# Reading the interface of a minibinder for 3-oxoacyl-[acyl-carrier protein] reductase

Target sequence: MATFHDLRGKVFVVTGAASGMGRATAVLLAQQGAHVGALDLNAPDEMAELIRREGEGVGRCLPLACNVQSAEAVDEAHRKVVEEFGRLDGAANMAGIAGTRKTKPANFPLTGLDDDDWDTIMNTNLDGVKNCVRAQLRLMPGPGSIVNAASTAGQYGPANASPYVVSKWGVIGLTKSAARECGRKAIRVNAVAPGVVETNLVPPSKGRDAFLETTALGRVGQPEEVARVVVFLLSDQASFMTGSCVAKDQEQAGTEQPES

Starting binder sequence: MSYHEDPIRKFRAGMKFLKELGFDPEEIHQLHYSMYKNHRENAKSAPPESKEENQKVLDDMAEIIRQYFRENGMDPEVLEKLLS

Backbone model:
């Protein structure tokens, strides 16, 4: 089985690690022999135990509870990762939400948009990534790699989703700005922009099914498909990439994408 | 293991590992374009004295991507539109 040998023994933080793309990324990194600080609102203890049981050649996983909206919680969680593993080589900032407890199902037309819904989505998806990138850059001497989860919504503007859309456009901007700041330390910062992925963020619906008909895959993507791209971007095999936004499951083949 | 410092050699080596990780040709296309676009955008802010070198790298990347399209039977007119 092919492996990213350069990842062995390196230390990564993964946020959103309890489920979806974050979980798939944490598992794949550990299977490459990397050590993972696995952060989620609820510590992903079950996943960490499953990784531990895989045995020889698999990296260690430190599960931590962390609310990415809290800069203090983020700083403390990253300090614990460095205390446990002695270094930080990169991160996958995968935590994010598409909806809120207040408004179900997620539907945010501007004329009825609740400010609490806006703040909740922005504080998680954008401020959360900002908090994490700041903590990571402070702790990483370089070289290294950070990958942020954007979305195809961060390259387009689907209707009735403006808090999510704006937050994901903001993640792409933050990625490009951070990348320009980090060149002297050889720290790369890139984003992935997945389309519809089989997670709790995008439940089955008629709107989802109609959107899928416009994509190159024509189906819901699997978290493992995104995780492979994230791990590639974290590896030295992507050492010439920084400030990029890598789309996964672009619109139908032959259709131009909006500029980002 | 000795990598040459040549960016093109790193670009080719990355392609090999993508196949070994189970990326299909469509996924590799998306990455090819992202890598090319990333270098092109970064070259816009590079010092003027590096303009010729950056253009050479872009031309070499484009040729590697074109070869990949030919090897996988993909539509070269779609590629040329994206690279222009």
């Amino acid at each position: 089985m092919a492996t990213f040998h350069d990842l062995r023994g390196k230390v990564f933080v993964v946020t959103g690690a309890a489920s979806g793309m974050g979980r798939a990324t944490a598992v794949l990194l550990a299977q490459q022999g990397a050590h993972v600080g696995a952060l989620d609102l609820n510590a992903p203890d079950e996943m960490a135990e499953l990784i531990r049981r895989e045995g020889e050649g698999v990296g260690r996983c430190l599960p931590l509870a962390c609310n990415v909206q809290s800069a203090e919680a983020v700083d403390e969680a990253h300090r614990k990762v460095v205390e446990e593993f002695g270094r930080l080589d990169g991160a996958a900032n995968m935590a994010g939400i598409a909806g809120t407890r207040k408004t179900k199902p997620a539907n945010f037309p501007l004329t009825g948009l609740d400010d609490d819904d806006w703040d909740t989505i922005m504080n998680t998806n954008l401020d959360g990534v900002k908090n994490c990138v700041r903590a990571q850059l402070r702790l990483m001497p370089g070289p290294g790699s950070i990958v942020n989860a954007a979305s195809t919504a961060g390259q387009y503007g689907p209707a009735n989703a403006s808090p999510y859309v704006v937050s994901k456009w903001g993640v792409i901007g933050l990625t490009k700005s951070a990348a320009r700041e980090c060149g002297r330390k050889a720290i790369r910062v890139n984003a992935v922009a997945p389309g519809v992925v089989e997670t709790n963020l995008v439940p089955p619906s008629k709107g989802r099914d109609a959107f899928l008909e416009t994509t190159a895959l024509g189906r819901v993507g699997q978290p493992e498909e995104v995780a492979r791209v994230v791990v590639f971007l974290l590896s030295d095999q992507a050492s010439f990439m920084t400030g990029s936004c890598v789309a996964k499951d672009q619109e139908q083949a032959g259709t131009e994408q909006p500029e980002s | 293991m000795s990598y040459h410092e040549d960016p093109i050699r790193k670009f080719r080596a990355g392609m090999k590992f993508l196949k070994e990780l189970g990326f299909d040709p469509e996924e590799i296309h998306q990455l090819h374009y992202s890598m090319y676009k990333n270098h092109r955008e970064n070259a816009k802010s590079a010092p003027p004295e590096s303009k010729e070198e950056n253009q050479k790298v872009l031309d070499d990347m484009a040729e590697i991507i074109r070869q990949y399209f030919r090897e996988n039977g993909m539509d070269p007119e779609v590629l040329e539109k994206l690279l222009s």

The target is a 3-oxoacyl-[acyl-carrier protein] reductase from leotiomyceta. Its binding site combines a hydrophobic patch, including V229, F232, F240, M241 and V246, with accessible backbone groups and the positive charges of R228 and K248. The 84-residue minibinder meets this site mainly through its first two helices.

All structures and binding changes described here are computed predictions, and none is a measurement. Each candidate is made from and compared with the reference, meaning the best design so far, which is initially the starting binder.

## 1. E27I

Q: Binder E27, in helix 2, forms salt bridges with target R228 and K248 and rests against K248. What does E27I do?

A: Predicted binding is essentially unchanged, so the reference stays. The binder shifts and the salt bridges go, while its I27 and Q30 lie against target K248. Nonpolar contact may make up for the lost charge pairing.

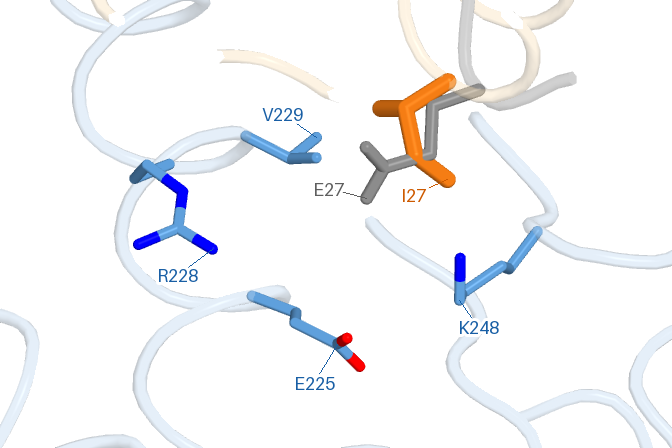
E27I, with the old side chain in gray, the new one in orange, and target E225, R228, V229 and K248 in blue. Here and below, any dashes link polar atoms that lie close in one sampled model; some don't hold up in repeat predictions, and the text doesn't count them.

## 2. E20W

Q: Binder E20, in helix 1, has no consistent contact with the target. How does E20W fare?

A: The predicted effect is negative, and the mutation is dropped. The candidate cannot be placed reliably on the target, so there are no contacts to explain the result.

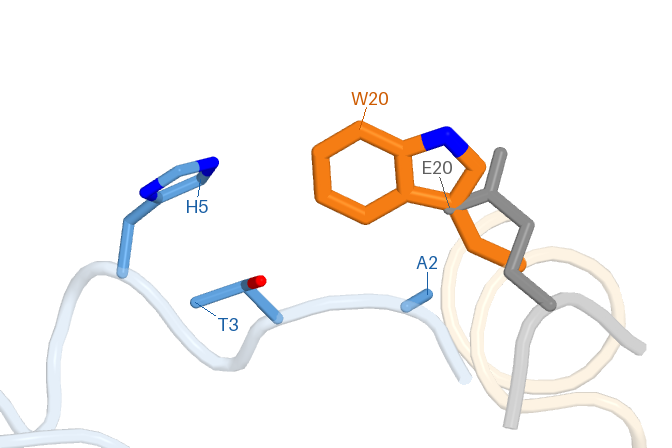
E20W beside target A2, T3 and H5.

## 3. F23W

Q: Binder F23 sits in a loop and touches target R228 and V229. What follows from the larger ring of F23W?

A: Predicted binding stays about the same, and F23 is retained. The binder moves, but W23 touches the same partners, suggesting that the extra ring surface adds little.

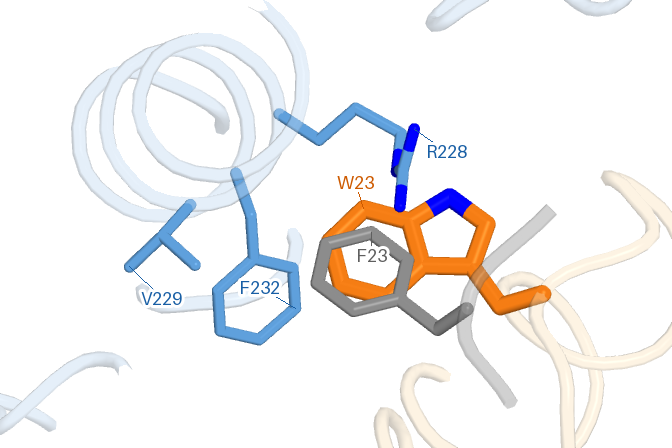
F23W with target R228, V229 and F232.

## 4. E27W

Q: What if binder E27, the charge partner of target R228 and K248, becomes aromatic through E27W?

A: This mutation is predicted to diminish binding and is set aside. No dependable bound arrangement emerges. Since isoleucine is tolerated here, tryptophan's bulk is a likelier cause than the missing charge.

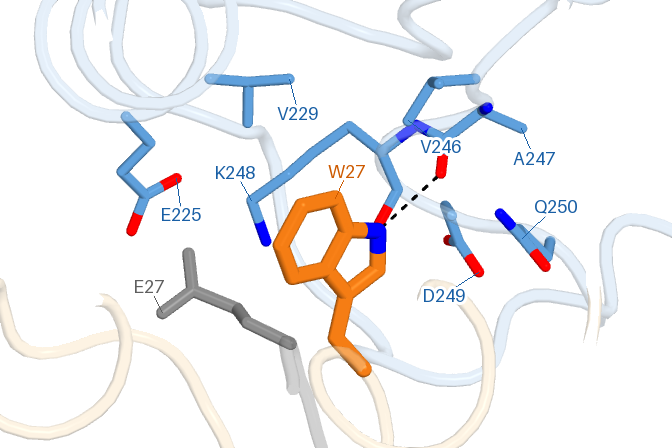
E27W among target residues including E225, V229, V246 and K248.

## 5. M35A

Q: Binder M35, in helix 2, lies against target F232, F240 and M241. What happens when M35A trims it to a methyl group?

A: Predicted binding is improved, and this candidate becomes the reference. A35 still touches target F240 and M241. The binder resettles, bringing its L31 against target L233, M241 and V246, although its N42 loses a hydrogen bond to the target's T242 backbone. Methionine may have been holding the helix away from a closer fit.

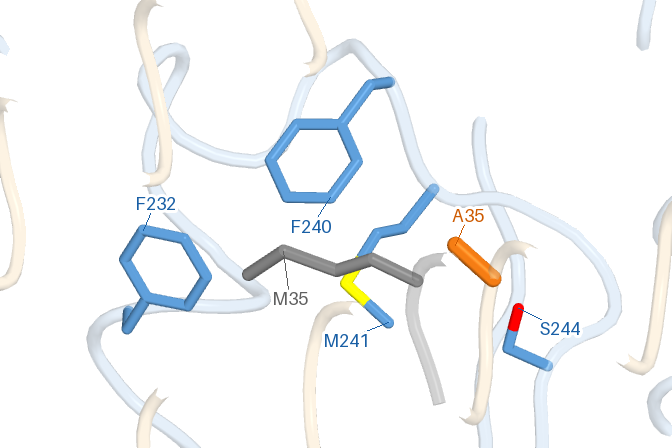
M35A with target F232, F240, M241 and S244.

## 6. L21S

Q: Binder L21, in helix 1, touches A2 and F4 near the target's N-terminus. What is the effect of L21S?

A: The predicted effect is positive, so L21S joins M35A in the reference. S21 touches only target A2. Elsewhere, binder K10 meets target S239, and binder E27 loses its salt bridge to target K248. A small polar residue may suit this edge of the site, but the contacts do not clearly explain the gain.

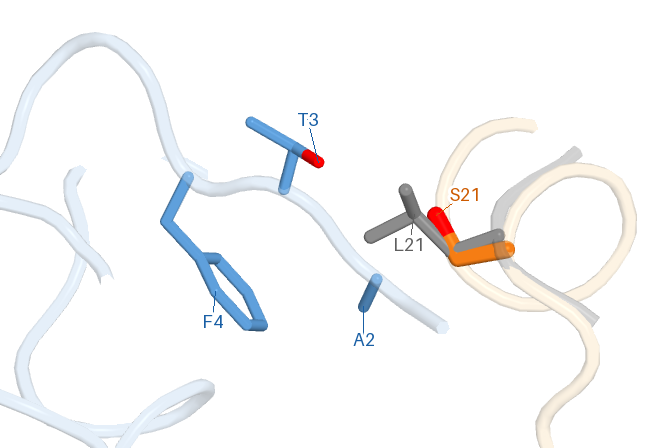
L21S next to target A2, T3 and F4.

## 7. Q30L

Q: Binder Q30, in helix 2, now rests on target A247. Does Q30L make a difference?

A: Predicted binding is about unchanged, and Q30 stays. Leucine contacts target K248 instead, apparently an even exchange.

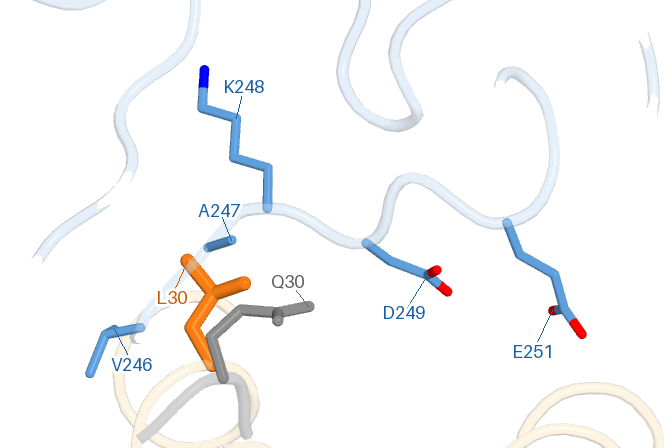
Q30L near target V246, A247, K248 and D249.

## 8. N42W

Q: In the reference, binder N42 of helix 2 hydrogen-bonds to target R180. How does N42W compare?

A: The two are level in predicted binding, so the reference keeps N42. Tryptophan lies against target R180 and T242, which may offset the lost hydrogen bond.

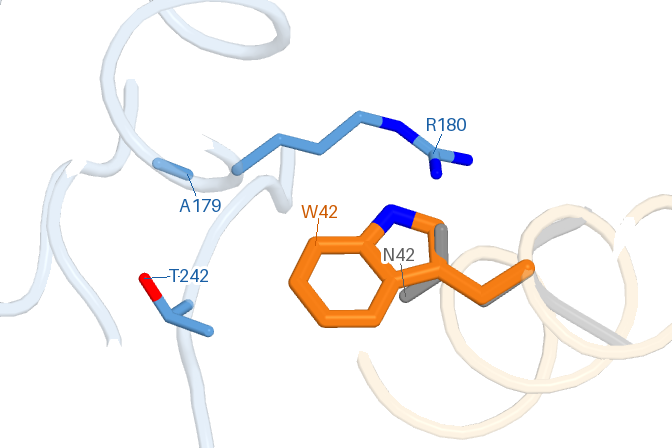
N42W with target A179, R180 and T242.

## 9. F11Y

Q: Binder F11, in helix 1, meets target F240. What comes of adding a hydroxyl through F11Y?

A: The predicted effect is neutral, and F11 remains. Tyrosine still contacts target F240 as the binder shifts, so the shared aromatic ring probably matters more than the hydroxyl.

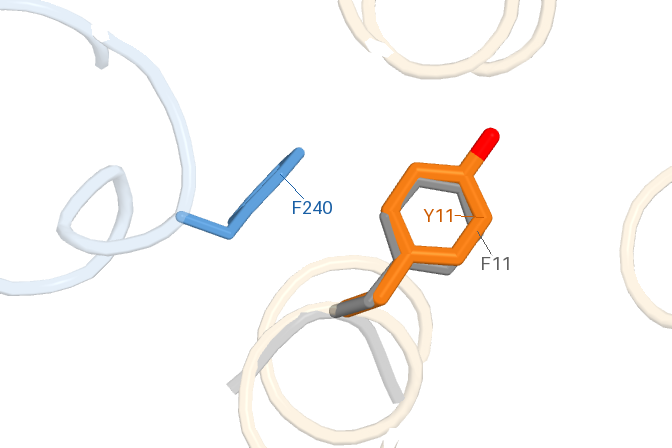
F11Y and target F240.

## 10. E27L

Q: Binder E27 now forms a salt bridge with target R228 alone. What does E27L change?

A: Predicted binding hardly changes, and E27 is kept. Leucine trades the salt bridge for contact with target V229. Together with E27I and E27W, this suggests that the charge is dispensable if the replacement is of moderate size.

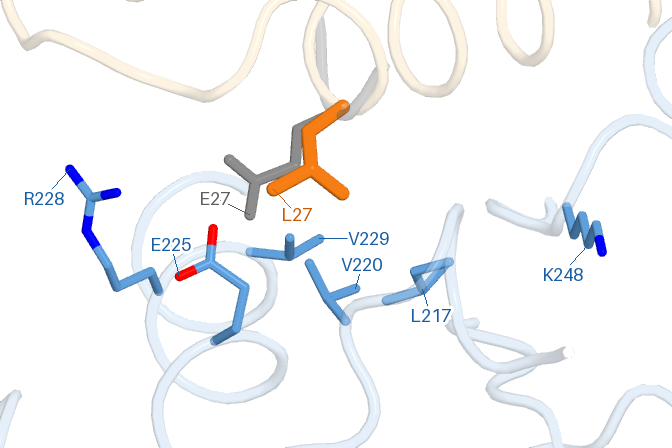
E27L among target residues including E225, R228, V229 and K248.

## 11. S34Y

Q: Binder S34, in helix 2, hydrogen-bonds to the backbone of target C245 and touches V246. How does S34Y fare?

A: Predicted binding is reduced, so S34 stays. Tyrosine touches target V246 and A247 but lacks the hydrogen bond, and the binder shifts, with its L31 leaving target L233. The ring probably needs more room than this target strand allows.

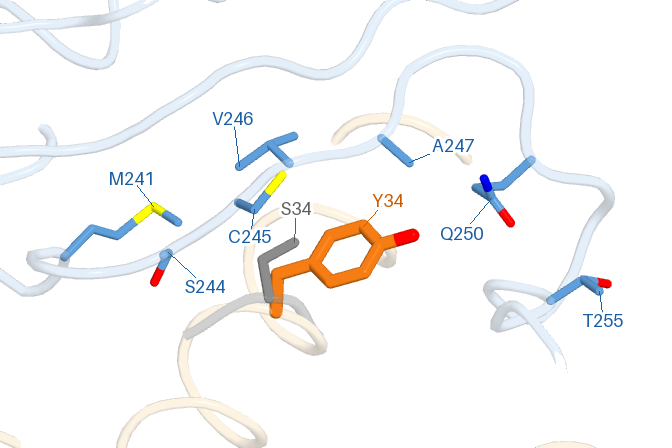
S34Y with target residues including S244, C245, V246 and A247.

## 12. L31I

Q: Binder L31, in helix 2, nestles among target F232, L233, M241 and V246. What happens when L31I moves its branch point?

A: Predicted binding is much the same, and L31 is retained. Isoleucine contacts target V229, F232 and M241, so it seems to fill the hydrophobic patch adequately. Binder E27 regains its salt bridge to target K248, while binder S34 and E41 lose their polar links to target C245 and K176, respectively.

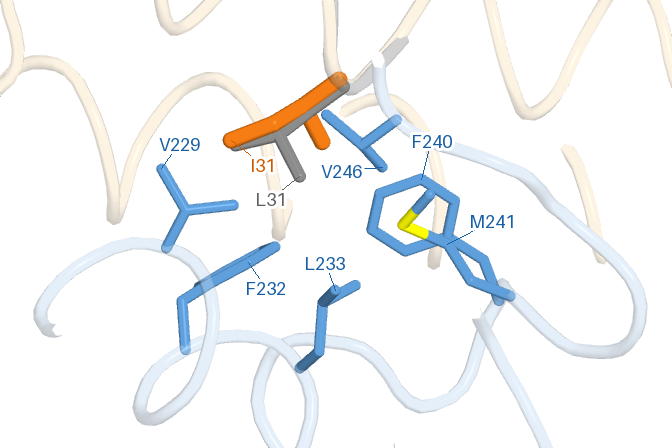
L31I with target V229, F232, L233, F240, M241 and V246.

## 13. E41S

Q: Binder E41, in helix 2, forms a salt bridge with target K176. What is the result of E41S?

A: The predicted effect is neutral, leaving the reference as it is. Serine makes no lasting target contact. The salt bridge may be worth little, as is common where water competes for charged groups.

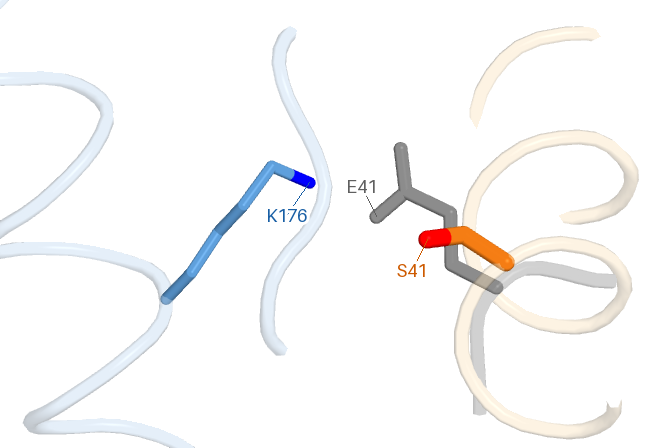
E41S and target K176.

## 14. F17I

Q: Binder F17, in helix 1, touches target F4, F232 and Q237. How does the aliphatic replacement F17I compare?

A: It is predicted to diminish binding and is not carried forward. Of those target partners, isoleucine keeps only Q237. The binder shifts, its K10 leaves target S239, and its E27 pairs with target K248 again. The phenyl ring's reach appears necessary to span target F4 and F232.

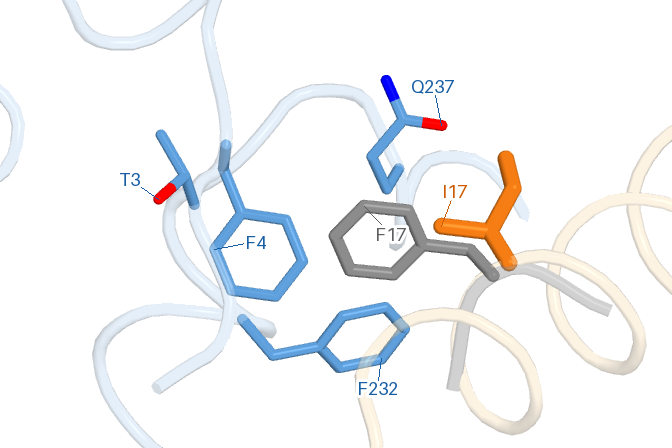
F17I beside target T3, F4, F232 and Q237.

## 15. L31A

Q: What if L31A shortens binder L31, which contacts target F232, L233, M241 and V246?

A: The predicted effect is negative, and L31 stays. Alanine reaches only target M241. Binder S34 loses its hydrogen bond to target C245, and binder E27 regains target K248. Both polar changes also accompany the tolerated L31I, so lost hydrophobic contact is the likelier cause.

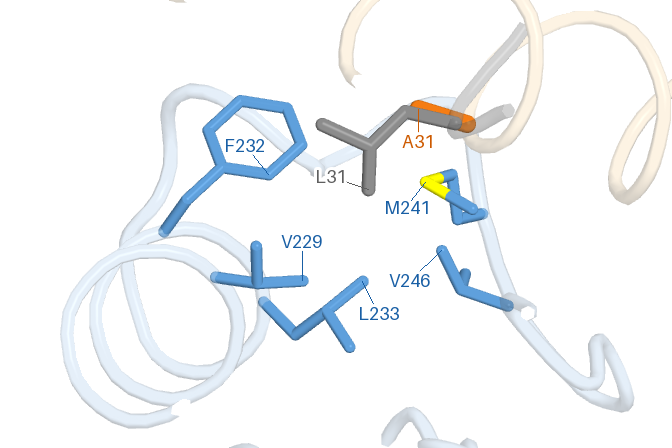
L31A with target V229, F232, L233, M241 and V246.

## 16. S34H

Q: Binder S34 lies against target V246 and bonds to the C245 backbone. What does S34H do?

A: Predicted binding is greatly reduced, and the mutation is discarded. Histidine hydrogen-bonds to the backbone of target C245 and A247 and still touches V246, yet the binder shifts and its L31 loses target L233. As with tyrosine, bulk probably disturbs the fit, though the contacts do not explain why histidine costs more.

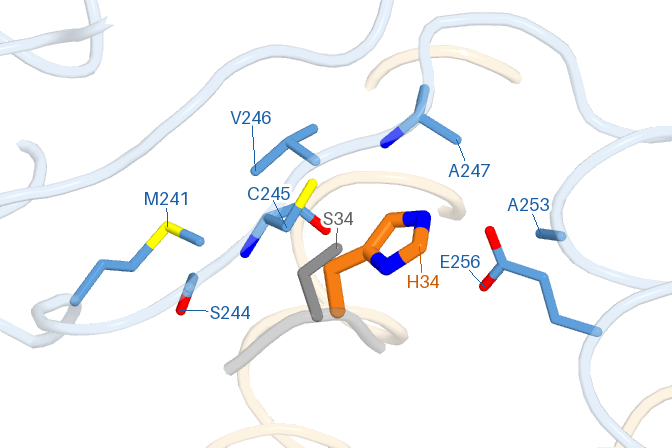
S34H with target residues including S244, C245, V246 and A247.

## 17. P7M

Q: Binder P7, in helix 1, makes no stable contact with the target. What follows from P7M?

A: The mutation is predicted to boost binding and enters the reference. Methionine reaches target F240, plausibly covering more of its ring. Replacing proline may also affect the helix backbone, and this candidate cannot separate the two effects.

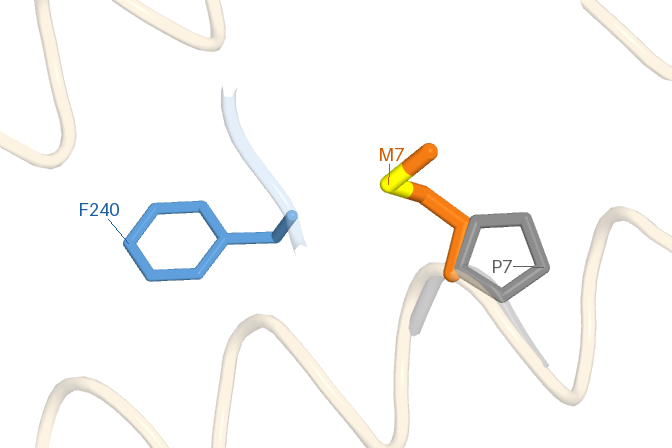
P7M and target F240.

## The best design and what the target favors

The best design carries P7M/L21S/M35A, and its predicted binding is greatly improved over the start, with a confidently modelled interface.

Final binder sequence: MSYHEDMIRKFRAGMKFLKESGFDPEEIHQLHYSAYKNHRENAKSAPPESKEENQKVLDDMAEIIRQYFRENGMDPEVLEKLLS

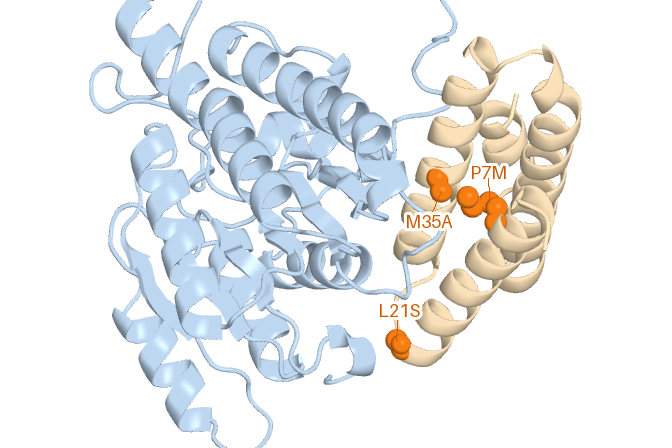
The final complex, with the target in pale blue, the binder in pale orange, and side chains that differ from the start as orange spheres.

The predictions favor a binder whose helix 2 sits close against the target's hydrophobic patch. That calls for leucine or isoleucine at binder position 31, supported by small neighbors: serine at 34, beside the target's C245 backbone, and alanine at 35, against target F240 and M241. On helix 1, they favor phenylalanine at 17 to span target F4 and F232, methionine at 7 to reach target F240, and serine over leucine at 21.

Binder positions 11, 23, 27, 30, 41 and 42 each accept an alternative with little predicted change, and the salt bridges from 27 and 41 appear individually dispensable. The predictions argue against bulky rings at binder position 34, methionine at 35, tryptophan at 20 or 27, and cutting back to alanine at 31 or isoleucine at 17. Overall, they favor close hydrophobic fit over extra polar bonds.